# Fitting a helical minibinder to a DUF2384 domain

The site on this target, a DUF2384 domain-containing protein from Microbacteriaceae, posed a problem of mixed chemistry. Its aromatic and aliphatic side chains lay among arginines and aspartates, so a binder had to cover greasy surface while accommodating nearby charge.

Target sequence: MDVVEYGSWRRAGDEARELTIAQIATRRREVLGVRLVAYIGGEGTTSVVGAWVEGRAVPSADSDARLRTAFHALGILLERWDAVTIQSWFKGMNPLLGDVSPSRFLRERAPEAASDVLVAARFAMIS

Starting binder, 83 residues: SEEEKKFYKAKFLELLKRLADLPENISEKDFVNFLIELYEVAKKMGDEVLMEQLKRALRKRSKKAKEFVKEEEKEEKKKKKKK

Predicted starting complex, target first:
């Protein structure tokens, strides 16, 4: 890992903006599991994730923004980490986020504040 | 003081946000200097967890970065022995 990897971080951001929500939900479900995806999106059940994947439902604007930020962070972390490590990172308390987990931070904060999760993800990749 | 720590924590987060904006062709020297700047702010915060994380990052870099960490650890040992 070094600074020459910054192109992959930009690509992660581009993909988070460019993919459809069905594609995002599909990719997140593959790595994070459906429960974590539903939680980050602000949902109380996992069935909604299936509806997003199948195109039967569209998430709210806030859920969409939260999911895209999580996907962006996921793309940053996938450069070095496997799914199990990434899931542990999303669930563990993070001192850069005020000692809440990245998943809780995404769920509970306004989407415009959620970019701090990206800062924490980038820091994880250099430390 | 708590006010000083709050100030340096805000400065740390501001500097860290610049990580996303670093040029793709940044030199190893400039990247190491960026990490050292973050470390110095973490040191003023008194945040030993962030200091250790940044020392780990610096140990993976150039010879200059490794030497910086060795010197910092010597200073930490001297301070502990004075206690």
């Amino acid at each position: 890992m070094d600074v020459v990897e910054y192109g992959s971080w930009r690509r992660a951001g581009d993909e988070a903006r460019e993919l459809t929500i069905a594609q995002i939900a599909t990719r997140r479900r593959e790595v994070l599991g459906v429960r974590l995806v539903a939680y980050i999106g602000g949902e109380g059940t996992t069935s909604v994730v299936g509806a997003w994947v199948e195109g039967r439902a569209v998430p709210s604007a806030d859920s969409d923004a939260r999911l895209r930020t999580a996907f962006h962070a996921l793309g940053i972390l996938l450069e070095r980490w496997d799914a199990v490590t990434i899931q542990s990172w999303f669930k563990g308390m993070n001192p850069l986020l005020g000692d809440v987990s990245p998943s809780r931070f995404l769920r509970e904060r306004a989407p415009e504040a959620a970019s701090d999760v990206l800062v924490a993800a980038r820091f994880a990749m250099i430390s | 003081s708590e006010e000083e720590k709050k100030f340096y924590k805000a400065k740390f987060l501001e500097l860290l946000k610049r990580l996303a904006d670093l040029p793709e062709n940044i030199s190893e020297k400039d990247f190491v200097n960026f990490l050292i700047e973050l470390y110095e702010v973490a040191k003023k915060m008194g945040d030993e967890v962030l200091m250790e994380q940044l020392k780990r990052a610096l140990r993976k870099r150039s010879k200059k970065a490794k030497e910086f960490v060795k010197e910092e650890e010597k200073e930490e040992k001297k301070k502990k022995k004075k206690k």

All structures and binding effects here were computed rather than measured, and they may be mistaken.

At the start, binder helix 1 set L16, L19 and A20 against the target, helix 2 contributed F31, and helix 3 gathered L50, Q53 and L54 around target F123. Binder K17 formed a salt bridge with target D116. Each mutant was made from the running best and compared with it.

## 1. L19M

Binder L19, in helix 1, rested against target Y6, W9 and R122. The predicted effect of L19M on binding was negative, and the starting design stayed the running best. The mutant could not be placed reliably. Methionine is also hydrophobic, but its flexible, unbranched chain may have filled this space less well.

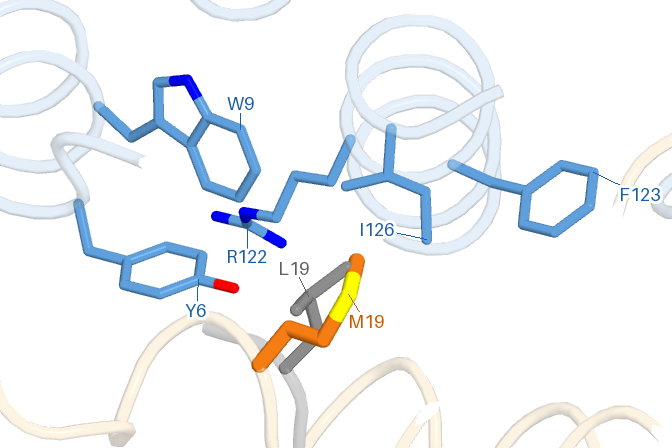
L19M near target Y6, W9 and R122, with the old side chain gray, the new one orange and target residues blue. Only one of the repeated predictions is pictured each time, with dashes for its possible hydrogen bonds; the discussion ignores those that don't recur across predictions.

## 2. E24G and F31N

Binder loop residue E24 grazed target V3, Y6 and G7, while F31 in helix 2 lay against target V3 and I126. Carrying E24G and F31N, the binder was predicted to interact much more weakly than the running best. No dependable pose emerged. Asparagine probably gave up hydrophobic cover, and glycine may have loosened the loop, but their effects were not separated.

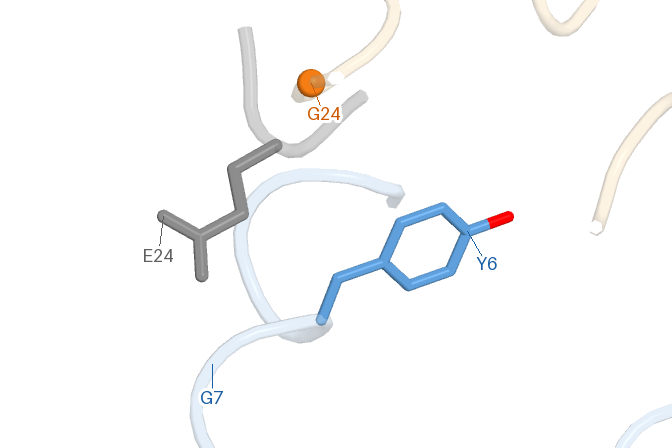
E24G near target Y6 and G7, with the mutant laid onto the earlier pose.

## 3. L19I and Q53H

This mutant altered binder L19, beside target Y6, W9 and R122, and helix 3 residue Q53, which leaned on target F123. Put simply, L19I with Q53H was expected to make the binder stick less tightly. Its placement was uncertain. Isoleucine branches closer to the backbone than leucine and may have fitted poorly, though the histidine could also have been responsible.

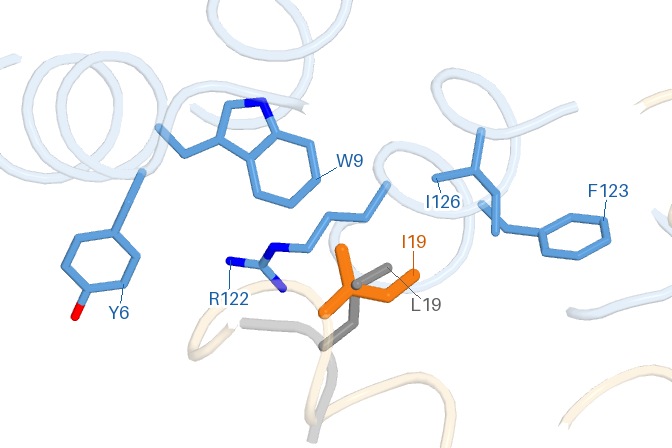
L19I beside target Y6, W9 and R122.

## 4. L16K

Binder L16, in helix 1, nestled among target L96, V119 and F123. The computed read on L16K was a large loss in affinity. The model found no convincing arrangement. Lysine likely brought a charge into a greasy patch, where it would shed water with little compensation.

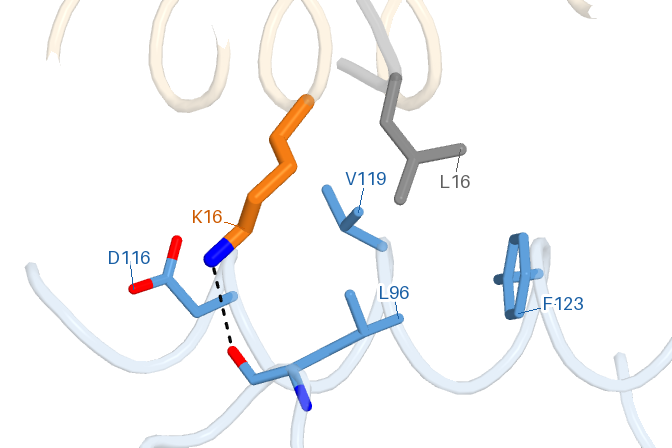
L16K among target L96, D116, V119 and F123.

## 5. L19A and A57S

Binder L19 met target Y6, W9 and R122, and A57 in helix 3 brushed target I126 and S127. The predicted call on L19A with A57S was reduced binding, and the pose was unresolved. Alanine probably left a gap, although serine may have contributed. Every mutant replacing L19 had fared worse, suggesting a preference for leucine's shape.

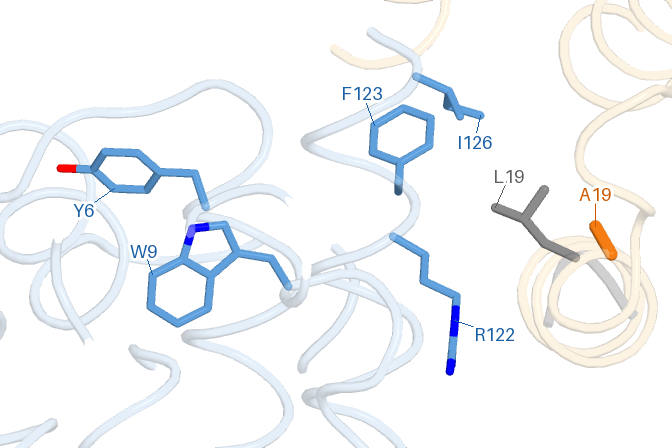
L19A beside target Y6, W9 and R122.

## 6. A57G

A57G, alone this time, removed the binder methyl group that skimmed target I126 and S127. Its predicted effect on binding was positive, and the mutant became the running best.

G57 still touched those residues only lightly. Elsewhere, binder L35 gained contact with target I126 and binder L50 with target L96, while binder R61 stopped packing against target D2. Glycine usually destabilizes a helix, but here the extra room may have let neighboring side chains settle closer to the target.

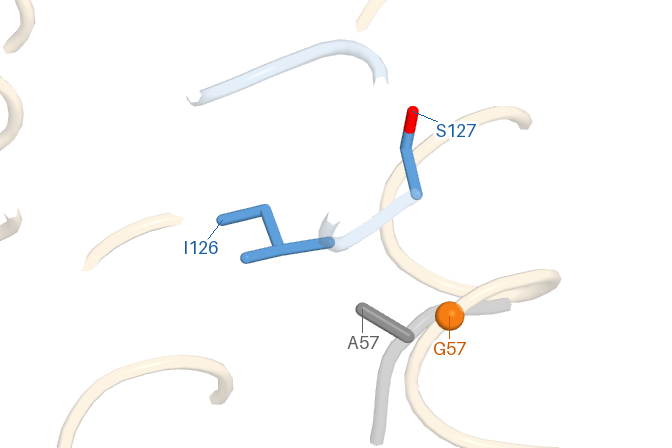
A57G next to target I126 and S127.

## 7. F12R and L35F

Binder F12, in helix 1, covered target L96 and F123, and L35 in helix 2 pressed on target I126. With F12R and L35F, the modelled interaction was far weaker than that of the running best. No trustworthy pose remained. Charge on the hydrophobic patch or crowding beside target I126 could each explain the loss.

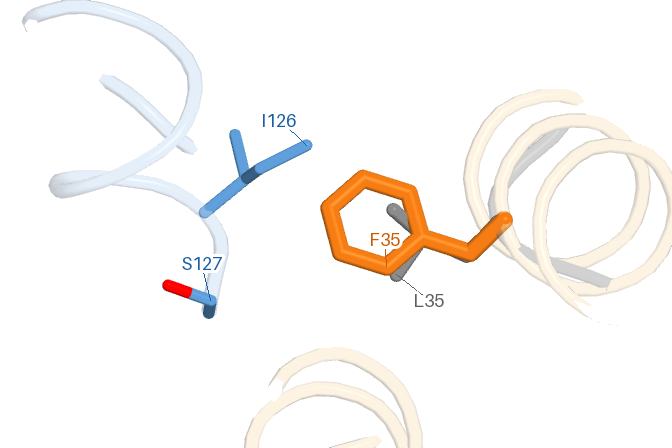
L35F near target I126 and S127, with the mutant laid onto the earlier pose.

## 8. F31P and R56E

Binder F31 now sat against target V4 and I126, and R56 in helix 3 just reached target S127. Together, F31P and R56E were predicted to loosen the binder's hold.

The pose shifted. P31 only grazed target D2 and V4, and E56 made no lasting contact. Binder L19 gained a backbone hydrogen bond to target R122 and contact with F123, but left W9. Binder F34 reached target I126, while binder F12 lost target L96 and binder L16 lost target V119. Proline may have disturbed helix 2 as well as removing the ring, though R56E was never tested alone.

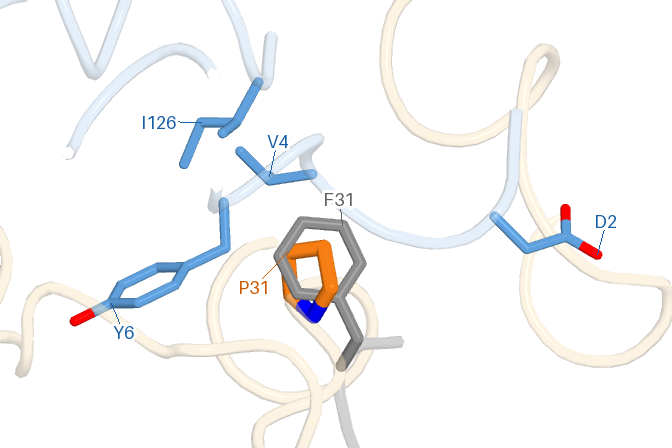
F31P near target D2, V4 and I126.

## 9. R61Q

Binder loop residue R61 hydrogen-bonded to the backbone of target D2 and lay near the like charge of target R80. The computed read on R61Q was no real difference in affinity, so the running best kept arginine. Q61 merely brushed target M1 and V3. Relief from repulsion may have offset the lost hydrogen bond, or neither mattered much.

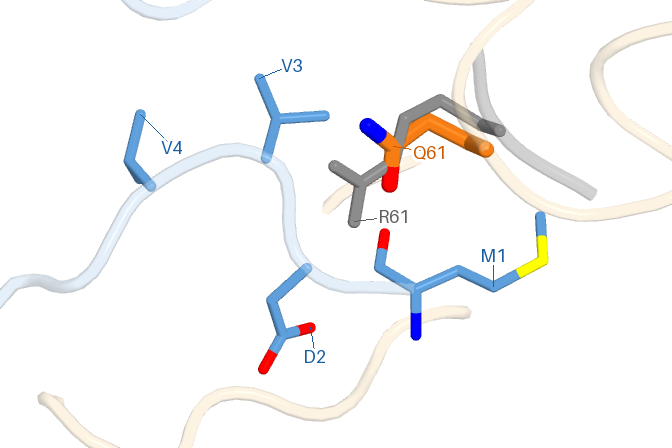
R61Q beside target M1, D2 and V3.

## 10. L16I and E24D

Binder L16 lay against target V119 and F123, and E24 skirted target Y6 and G7. The prediction for L16I with E24D was reduced binding. I16 kept the same partners and D24 lightly touched target V4 through G7, but binder A20 lost contact with target R122. Isoleucine's branching may have nudged helix 1, although the shorter loop side chain could share responsibility.

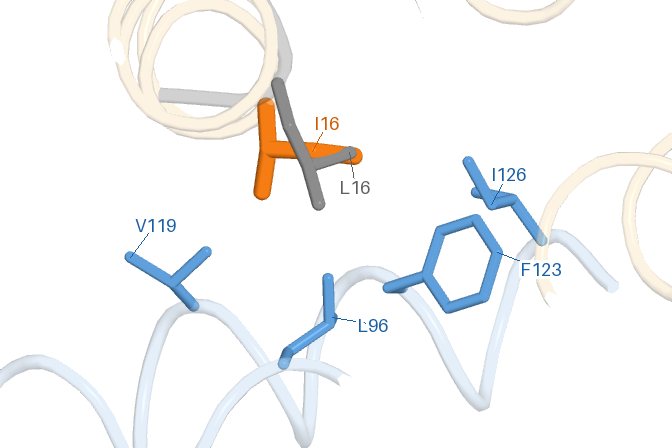
L16I against target V119 and F123.

## 11. G57Q and R61K

Binder G57 sat at the edge of target I126 and S127, while R61 bonded to the target D2 backbone near R80. The predicted effect of G57Q with R61K was strongly negative, and no reliable complex formed in the model. Since position 61 had tolerated glutamine, crowding at 57 seemed the likelier cause, but lysine at 61 was not tested alone.

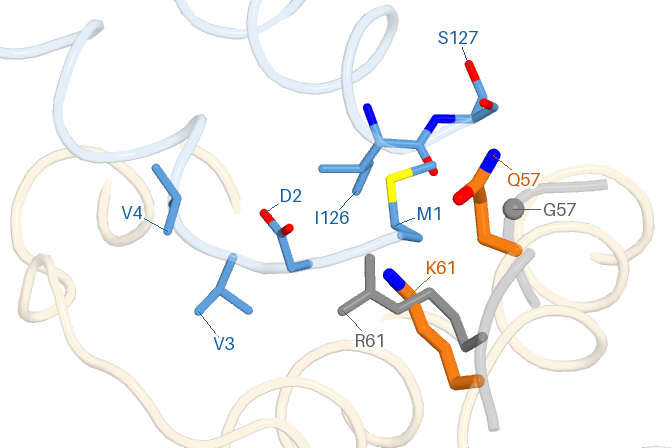
G57Q and R61K near target D2, V3, I126 and S127.

## 12. L16F

Binder L16 occupied the space beside target V119 and F123. Carrying L16F, the binder was expected to interact far more weakly than the running best. Its position on the target became uncertain, probably because the ring was too bulky. Alongside the lysine and isoleucine mutants, this suggested that both shape and hydrophobicity mattered here.

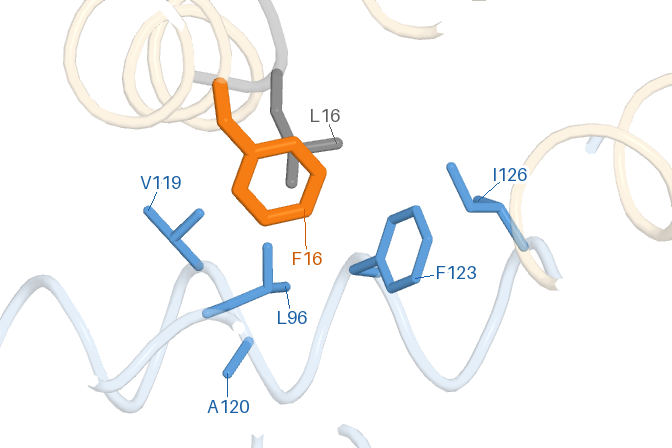
L16F among target L96, V119 and F123.

## 13. M45A and L50F

Binder M45, in helix 2, had no persistent target contact, while L50 in helix 3 touched target L96 and F123. M45A with L50F was predicted to make the binder stick more tightly, and both changes entered the running best.

A45 also stayed clear of the target. F50 kept the old partners and added target P95, while binder F12 lost target L96. Aromatic rings often sit well against proline, which offers a plausible explanation, but no mutant separated the two changes.

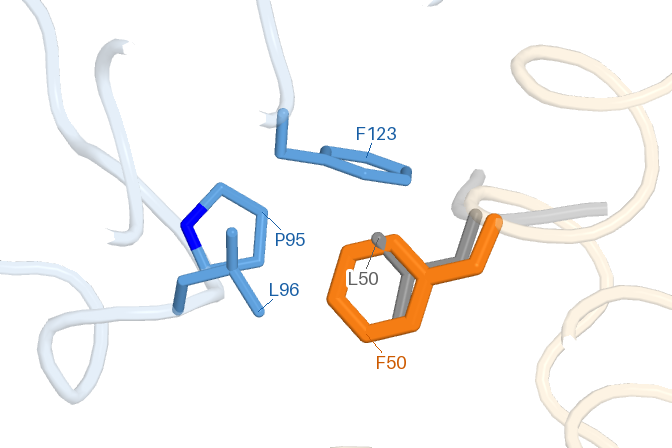
L50F against target P95, L96 and F123.

## 14. P23F

Binder loop residue P23 made glancing contact with target Y6. The computed read on P23F was a large drop in affinity. F23 did settle against target Y6 and W9, but binder I26 and F31 lost target V4, and binder E28 lost target D2. The new ring, or the loss of proline's rigidity, may have pulled this region away from the target's N-terminus.

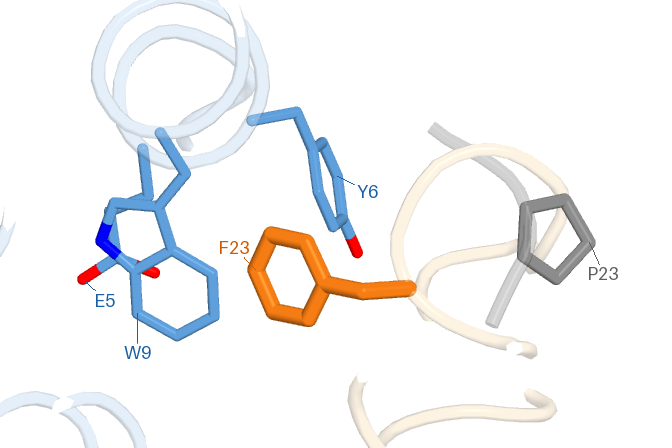
P23F beside target Y6 and W9, with the old binder laid onto the new pose.

## 15. R18K

Binder R18, in helix 1, had no sustained contact with the target. The predicted call on R18K was essentially unchanged binding, and the running best stayed as it was. K18 likewise made no steady contact, although binder S27 picked up target M1. Keeping the same charge away from the interface presumably disturbed little.

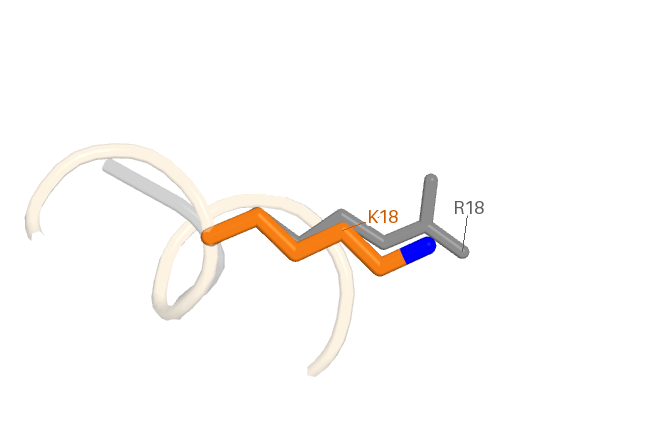
R18K, with no target residue close enough to draw.

## 16. R18K and V41L

R18K returned with V41L in binder helix 2, and neither original residue had steadily touched the target. The pair's predicted effect on binding was positive, and both were carried forward. The new side chains also stayed off the interface, so contacts did not explain the gain. Because R18K alone had been neutral, V41L was the likelier source, perhaps through better internal packing or leucine's greater preference for helices.

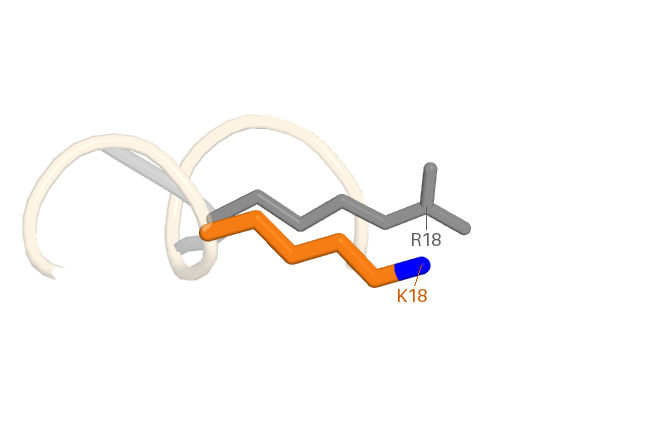
R18K, with no target residue near enough to be shown.

## 17. E24I and L38K

Binder E24 now lightly touched target R10, and L38 in helix 2 grazed target I126. With E24I and L38K, the predicted interaction was much weaker than that of the running best. The binder could not be positioned with confidence. Lysine may have disrupted hydrophobic packing, or isoleucine may have removed a useful negative charge near target R10.

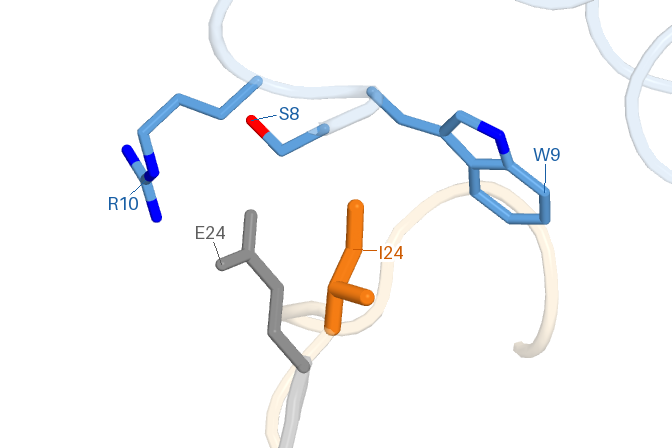
E24I near target S8, W9 and R10, with the mutant laid onto the earlier pose.

## The best design and what the target wants

The best design came from mutant 16 and carried R18K, V41L, M45A, L50F and A57G. It was predicted to bind far better than the start, with a confidently modelled interface.

Final sequence: SEEEKKFYKAKFLELLKKLADLPENISEKDFVNFLIELYELAKKAGDEVFMEQLKRGLRKRSKKAKEFVKEEEKEEKKKKKKK

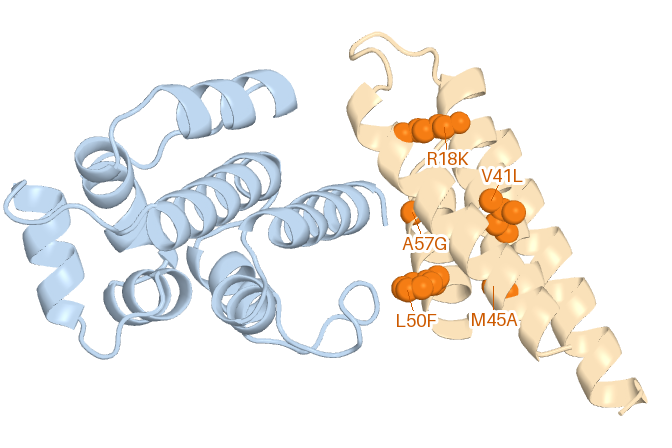
The final complex, with the target pale blue, the binder pale orange and side chains that differ from the start as orange spheres.

The predictions favored a closely fitted hydrophobic face centered on target F123 and I126. Binder F12, L16, F50, Q53 and L54 surrounded target F123, while binder L19, F31 and L35 covered target I126. Leucine was preferred at binder 16, against target L96 and V119, and at binder 19, against target W9 and R122. Glycine suited binder 57. Phenylalanine at 50 reached target P95 and leucine at 41 may have supported the fold, though each arrived with another change.

Polar contacts were less clearly important. Binder K60 hydrogen-bonded to the target S127 backbone, yet both it and R61 remained near the like charge of target R80, and position 61 tolerated glutamine.

The predictions argued against charge or an aromatic ring at binder 16, and against replacing P23 with phenylalanine. On the weaker evidence of paired changes, they also discouraged charge at 12 or 38, extra bulk at 35 or 57, and loss of F31 or E24.